# Reading the interface between a nanobody and a Dabb family protein

The target, a Dabb family protein (or one domain of it) from an Actinomycetota bacterium: MITHVVMMKLHDPADRVEAATRLRSMQGQIPELLSVEVLIDSLGRDGCFDLVLRSTHTDEHGLIGYLEHPVHQELLAWLRPRLADRAVVDAQ

The starting binder, a 114-residue nanobody: QVQLVESGGGLVQAGGSLRLSCAASGSIFNIISMGWYRQAPGKQRELVAAITSGGRIIYADSVKGRFTLSRDNAKNTVYLQMNSLKPEDTAVYYCNVDSYRLYWGQGTQVTVSS

Structure prediction before any mutation:
Amino acid sequence: MITHVVMMKLHDPADRVEAATRLRSMQGQIPELLSVEVLIDSLGRDGCFDLVLRSTHTDEHGLIGYLEHPVHQELLAWLRPRLADRAVVDAQ
Amino acid sequence: QVQLVESGGGLVQAGGSLRLSCAASGSIFNIISMGWYRQAPGKQRELVAAITSGGRIIYADSVKGRFTLSRDNAKNTVYLQMNSLKPEDTAVYYCNVDSYRLYWGQGTQVTVSS
Repeated sequence: MITHVVMMKLHDPADRVEAATRLRSMQGQIPELLSVEVLIDSLGRDGCFDLVLRSTHTDEHGLIGYLEHPVHQELLAWLRPRLADRAVVDAQ
Repeated sequence: QVQLVESGGGLVQAGGSLRLSCAASGSIFNIISMGWYRQAPGKQRELVAAITSGGRIIYADSVKGRFTLSRDNAKNTVYLQMNSLKPEDTAVYYCNVDSYRLYWGQGTQVTVSS
């Protein structure tokens, strides 16, 4: 099982709730997405990112299937211009 | 290291056509998307069209049927054919490459006069 973790910094932190809502909405729409959790930064300390996604996939093939899925791709098209920074870890 | 070279913008009358191109140079790995976004004054940058590594193309509803995105994989180049241009299409158009790191072009102005 692969755990996919994405930390996101937004140009406008006011977008974080809409971003979290859209990210959470992928649950149940993508067979390769076994689970998704989104946490929004609560404290607003300098240097913190705005939100984090954690998702799980059966294996690398499943992660690639999620990344290419039309639901995920359309979400990314909305998200990209709003992202100031992004960091990714894929772990087993 | 990664450079995006945009061309093809300009001034055109409503109903006219323009073709934008964007060539990506340098070492780029794990490309998940290439495409075009636009930003009008006072508005947020929004999707125009994007193509995924698997070849799927996504268009904004406002441009469907008028704009056509194509890709030359050998050259890491995407083209945006813009037909039936409207004054509402006036914006700076930005090339985007997403490889988990986001690369943006400097932008090319498209102005559609009525």

The site centered on a helical stretch of the target that included E68, P70, Q73, E74, A77, R80, P81 and R82, followed by loop residue L83 and a strand carrying R86 and V88. At the start, the binder's CDR2 lay near the E68 end, its framework covered A77 through R82, and CDR3 reached from R80 to the strand.

All structures here were computed, and every statement about binding is a prediction drawn from those models, with nothing measured. Numbering runs sequentially along each chain, without an antibody scheme. Each design was made from, and compared with, the best one up to that point, called the working design.

## CDR3 at the target's arginines

When L102P went into the binder, predicted affinity fell sharply. The binder's L102 had rested against the target's R80 and L83, and with proline the model could not settle on a binding mode. Proline has less nonpolar reach than leucine and restricts the backbone, so it may have cost both the packing and the loop's shape.

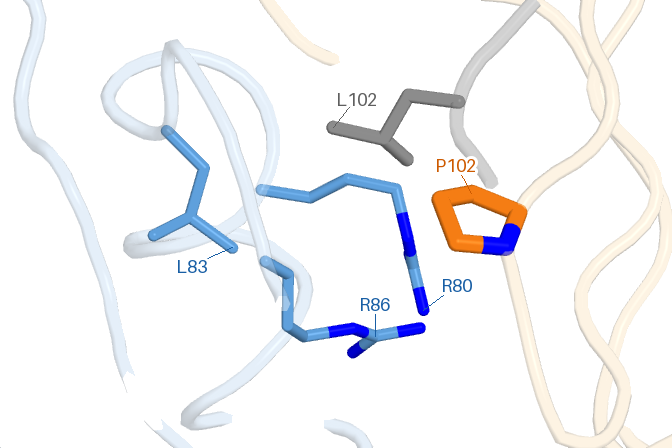
L102P beside the target's R80, L83 and R86, with the old side chain in gray, the new one in orange and target residues in blue. In every panel, a dashed line is a polar contact in that particular model; the text counts only contacts that most of the models share.

Relative to the working design, Y100E seemed to strongly disfavor the modeled complex. The binder's Y100 had touched the target's V88 and formed a backbone hydrogen bond to R86, while the glutamate variant had no reliable placement. A negative charge was probably a poor match for a spot bordered by V88 and the acidic D90.

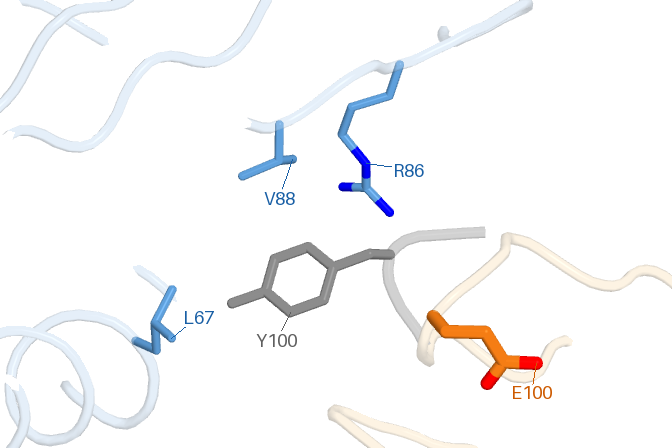
Y100E overlaid on the earlier design's pose, with the target's L67, R86 and V88.

## CDR1 and CDR2 along the helical face

The predicted effect of I32Q was weaker binding. The binder's I32 had only grazed the target's Q73 and R80, and glutamine merely brushed L67. The larger changes were elsewhere: binder residues S33, Y37 and Q44 lost their hydrogen bonds to R80, the A77 backbone and R82, respectively. New contacts from the binder's R45 to H11 and R101 to D85 apparently did not compensate.

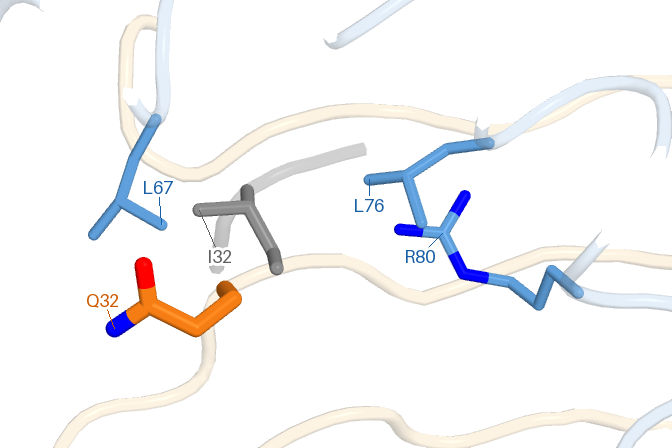
I32Q with the target's L67, L76 and R80.

With I58A in the binder, predicted affinity dropped. Isoleucine had lain against the target's Q73 and E74, whereas alanine kept no consistent contact. The binder shifted, gaining CDR3 contacts around the target's D85 and A87 but losing the Y37 and Q44 hydrogen bonds and the packing of L47 on A77. Position 58 probably needed enough bulk to steady CDR2 on the helix.

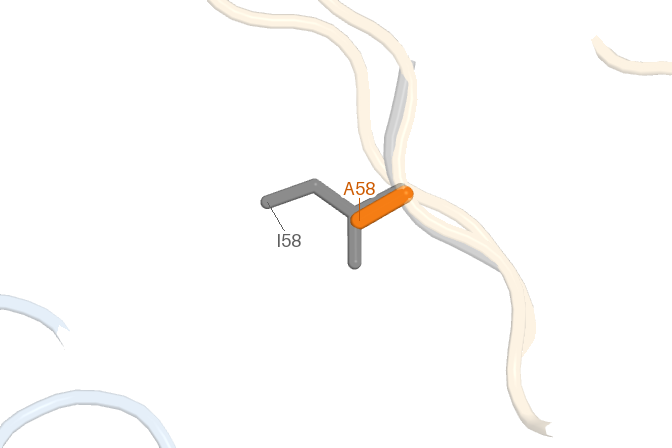
I58A, with the old binder overlaid on the new pose and no target residue near enough to show.

Compared with the working design, I32E appeared to disfavor the predicted complex. Glutamate did form a salt bridge with the target's R86, where isoleucine had hardly touched anything. However, the binder moved, adding CDR3 bonds to D85 and R86 while giving up the hydrogen bonds from S33, Y37 and Q44. An attractive charge pair can be a bad trade when it comes with the loss of established contacts.

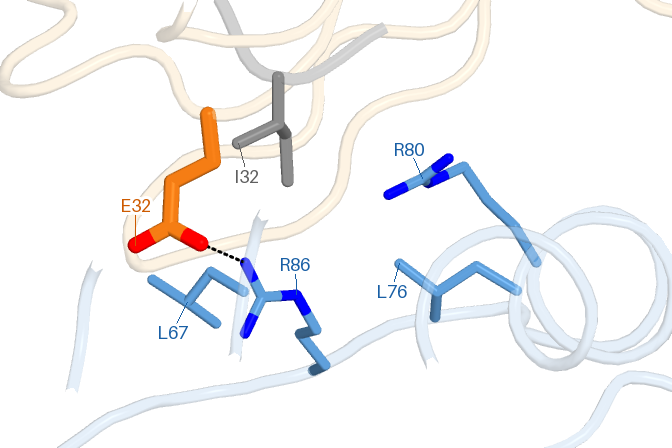
I32E with the target's L67, L76, R80 and R86.

G54N was expected to make binding neither stronger nor weaker. Asparagine packed against the target's E68, which glycine had only skimmed, but the binder's T52 lost its hydrogen bond to that same residue. The two changes may have canceled, and the working design kept its glycine.

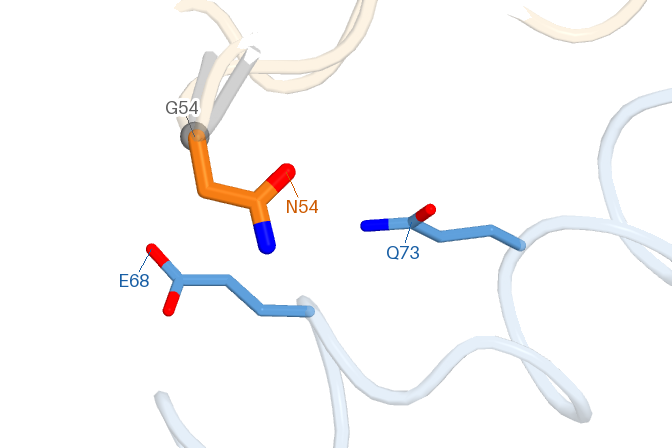
G54N with the target's E68 and Q73.

Putting I32Y into the binder lowered predicted affinity. For all its size, tyrosine just exchanged isoleucine's faint contacts with Q73 and R80 for a faint one with the target's R86. The binder again picked up contacts to H11 and D85, while Y37 and Q44 lost their hydrogen bonds and L47 left A77.

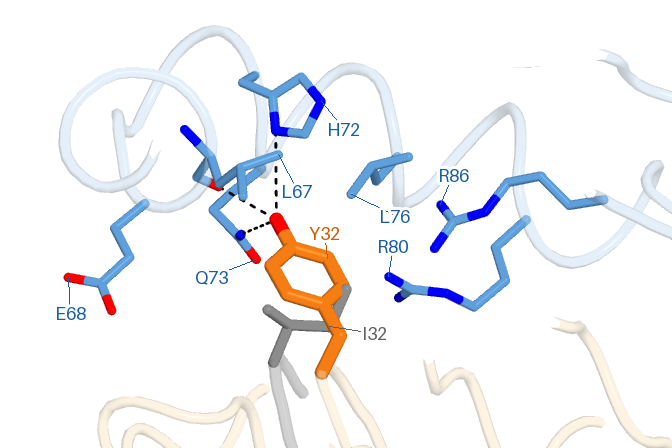
I32Y among the target's L67, E68, H72, Q73, L76, R80 and R86.

Against the working design, I32R seemed to make the modeled complex less favorable. Arginine replaced a nearly idle contact position with a positive charge close to the target's R86. The pose shifted, and the S33, Y37 and Q44 hydrogen bonds disappeared. Repulsion may have contributed, but neutral and acidic replacements had also fared poorly. A broader inference is that isoleucine helped shape CDR1 so that the rest of the binder could sit properly.

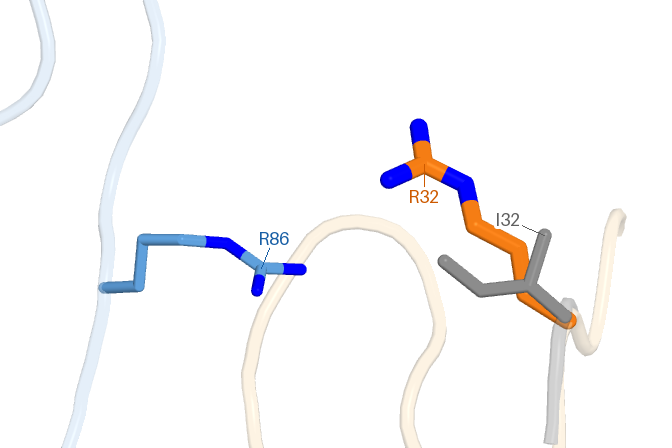
I32R near the target's R86, with the old binder overlaid on the new pose.

The modeled result of S33K was much weaker binding. Serine had hydrogen-bonded to the target's R80, and lysine put a like charge beside it instead. The binder shifted, losing the Y37 and L47 contacts with A77 and the T52 bond to E68, although it gained contacts at H11 and R86. A small hydroxyl evidently suited R80 better than a long, positive side chain.

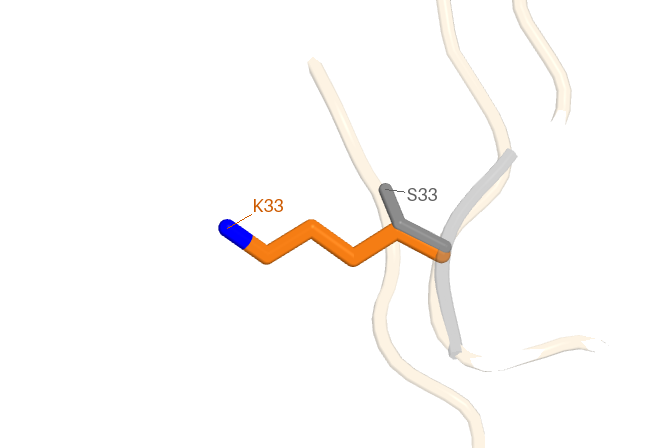
S33K, with the old binder overlaid on the new pose and no target residue within drawing range.

## CDR3 along the strand

When R101K was introduced, predicted affinity rose, and this became the working design. Arginine and lysine both kept a positive charge at this binder position, and both made only glancing contact with the target's R86. The contacts did not explain the gain.

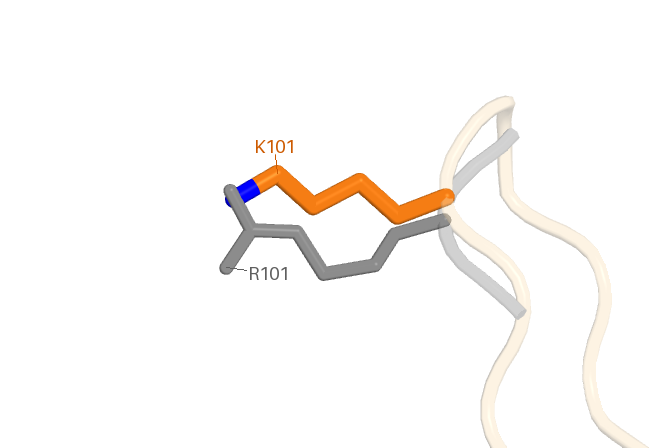
R101K, with no target residue close enough to be shown.

Relative to the new working design, Y100R seemed to leave the predicted complex about as favorable as before. In this background, tyrosine packed against the target's H4, L67 and V88. Arginine traded that packing for a salt bridge with D90 and kept the backbone hydrogen bond to R86, while the binder's R56 lost a bond to the E68 backbone.

Together with Y100E, this suggested that the position could use either aromatic packing or a positive charge facing D90, but not a negative one. Tyrosine stayed.

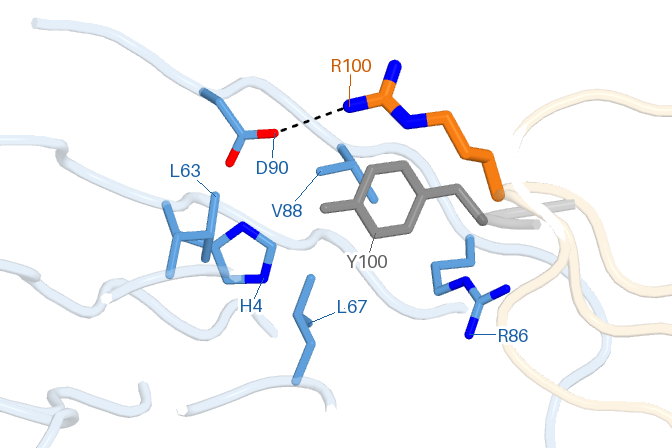
Y100R with the target's H4, L63, L67, R86, V88 and D90.

## CDR2 beside E68

T52L was predicted to weaken binding. The binder's threonine had hydrogen-bonded to the target's E68 and packed on Q73. Leucine kept only the Q73 contact, and the binder's I58 lost its own hold on Q73. The missing hydrogen bond was one possible cause, though G54N had shed it without a net penalty. Crowding by a larger nonpolar side chain was another.

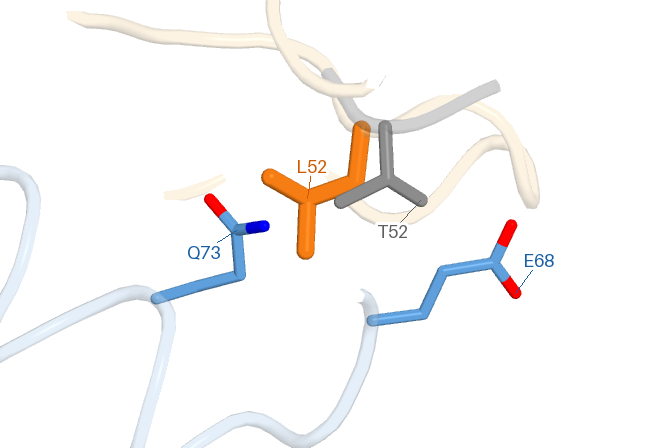
T52L with the target's E68 and Q73.

## CDR3 around R80 and R86

With L102W in place, predicted affinity fell steeply. Tryptophan kept leucine's contacts with the target's R80 and L83 and added L76 and R86, and the binder's I32, Q44 and N96 also gained contacts. Yet the binder's D98 lost its salt bridge to R86, and T52 lost its bond to E68. The large ring probably disturbed the arrangement around the two arginines, so touching more of the target did not help.

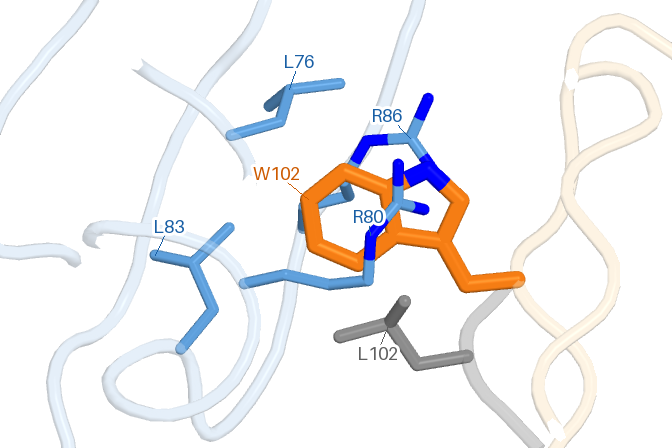
L102W with the target's L76, R80, L83 and R86.

Compared with the working design, D98G appeared to heavily disfavor the modeled complex. The binder's aspartate had packed against the target's R80 and formed salt bridges with both R80 and R86. With glycine, no dependable pose emerged. The mutation removed a negative charge shared by two arginines and may also have loosened the loop.

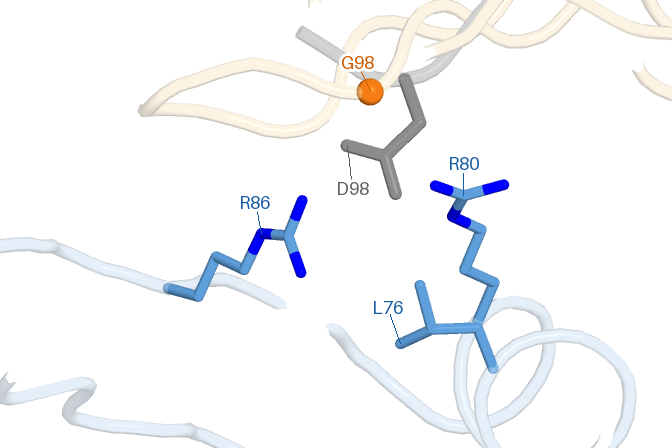
D98G with the target's L76, R80 and R86.

The expected effect of D98E was far weaker binding. Glutamate preserved the charge that had paired with R80 and R86, but the model again failed to place the binder convincingly. Charge alone was therefore unlikely to be enough. One extra methylene may have put the carboxylate in the wrong place to serve both arginines.

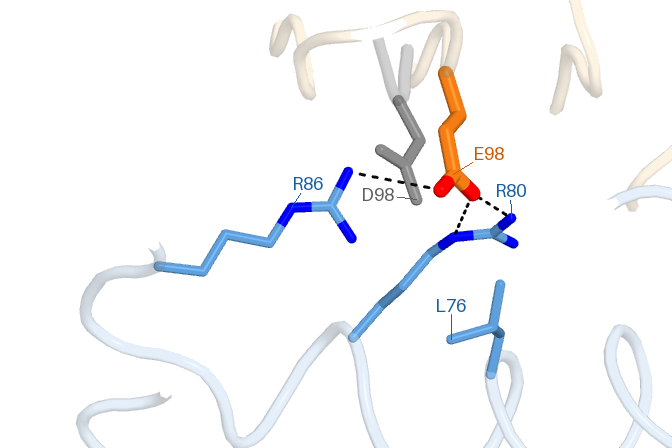
D98E with the target's L76, R80 and R86.

## The CDR1 and CDR2 side of the interface

When I58L went into the binder, predicted affinity increased, and the mutation joined R101K in the working design. Isoleucine had been packing only on the target's Q73 in this background, while leucine reached both Q73 and E74. The binder's R56 gained a backbone hydrogen bond to Q73, and S53 lost a bond to E68.

Glutamine and glutamate have polar tips, but their methylene stems offer a nonpolar surface. Leucine's branching probably fitted that surface better than isoleucine's, whereas alanine had been too short to reach it.

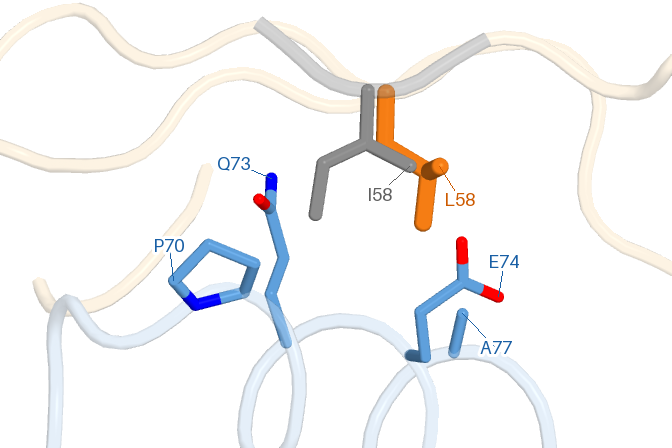
I58L with the target's P70, Q73, E74 and A77.

Relative to the working design, now R101K/I58L, I32E seemed to strongly disfavor the predicted complex. Isoleucine had just brushed the target's R80, and this time glutamate sat near the like-charged E68 rather than pairing with R86. The binder's S53 regained its bond to E68, but R56 lost its bonds to the E68 backbone and Q73, and L58 came off Q73. The same mutation had thus found different neighbors in two backgrounds and fared worse than isoleucine in both.

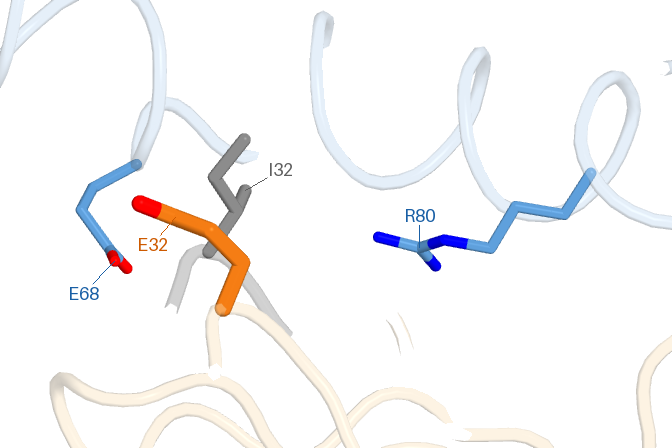
I32E with the target's E68 and R80.

The predicted effect of T52G was stronger binding, and it was carried into the working design. Threonine had hydrogen-bonded to the target's E68 and packed on E68 and Q73, while glycine scarcely touched Q73. Next door, the binder's S53 exchanged a backbone hydrogen bond to E68 for one from its side chain.

Both leucine and glycine removed the threonine hydroxyl, with opposite outcomes, so that hydrogen bond was probably not decisive. A reading that fits both is that CDR2 benefited from room or flexibility at position 52, leaving S53 to engage E68.

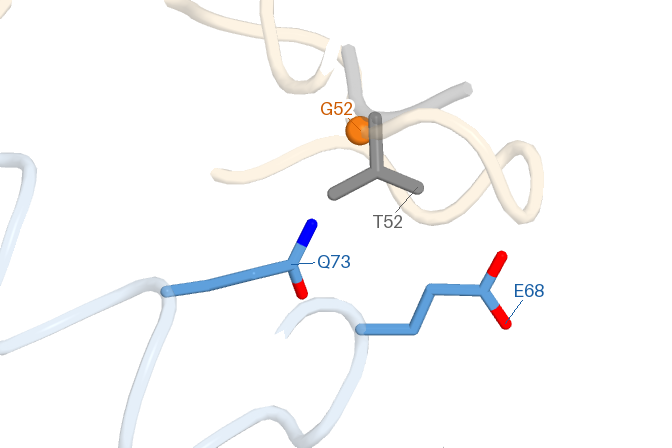
T52G with the target's E68 and Q73.

## CDR3 between the arginines

Putting D98P into the binder made predicted affinity plunge. Aspartate's salt bridges to the target's R80 and R86 had no counterpart in proline, which also constrains the backbone, and the variant yielded no trustworthy pose. With glycine and glutamate faring similarly, the position appeared to need both the charge and the short reach of aspartate.

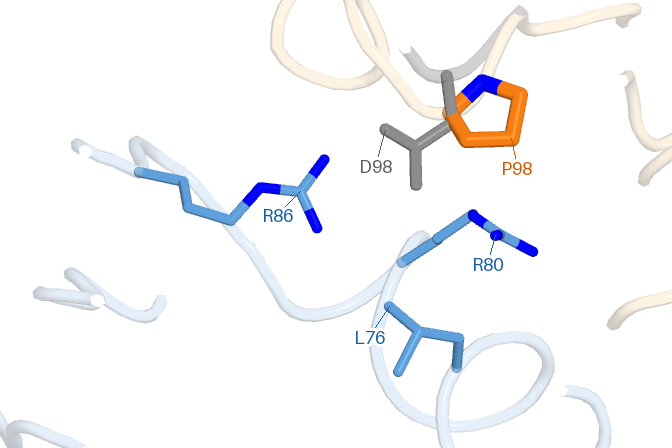
D98P overlaid on the earlier design's pose, with the target's L76, R80 and R86.

## The whole interface

The best design overall was T52G/I58L/R101K, which had a confidently modeled interface and was predicted to bind far better than the starting nanobody.

Its sequence: QVQLVESGGGLVQAGGSLRLSCAASGSIFNIISMGWYRQAPGKQRELVAAIGSGGRILYADSVKGRFTLSRDNAKNTVYLQMNSLKPEDTAVYYCNVDSYKLYWGQGTQVTVSS

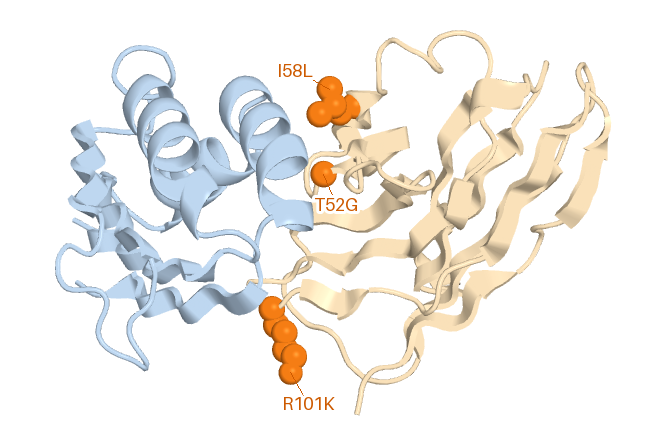
The final complex, with the target in pale blue, the binder in pale orange and the T52G/I58L/R101K positions as orange spheres.

## What this target wants from a binder

The predictions favored a precise fit around the target's R80 and R86. On the binder, that meant aspartate at 98 to bridge both arginines, a small hydrogen-bonding serine at 33, and leucine at 102 against R80 and L83. Tyrosine at 100 covered H4, L67 and V88 and hydrogen-bonded to R86 and D90, though arginine did about as well. Lysine was preferred to arginine at 101, for no visible reason.

Along the helix, the models favored glycine at binder position 52, with S53 bonding to E68, R56 lying on P70 and Q73, and leucine at 58 against E74. Framework residues Y37, Q44, R45, L47 and W104 covered the target's A77, R80, P81 and R82. They were never mutated, but the Y37 and Q44 hydrogen bonds often vanished in designs predicted to be weaker.

The predictions argued against replacing the binder's D98, even with glutamate, or I32, despite its slight contact. They also disfavored lysine at 33, leucine at 52, alanine at 58, glutamate at 100, and proline or tryptophan at 102. A new salt bridge or a bigger side chain tended not to pay when it came at the expense of the existing fit.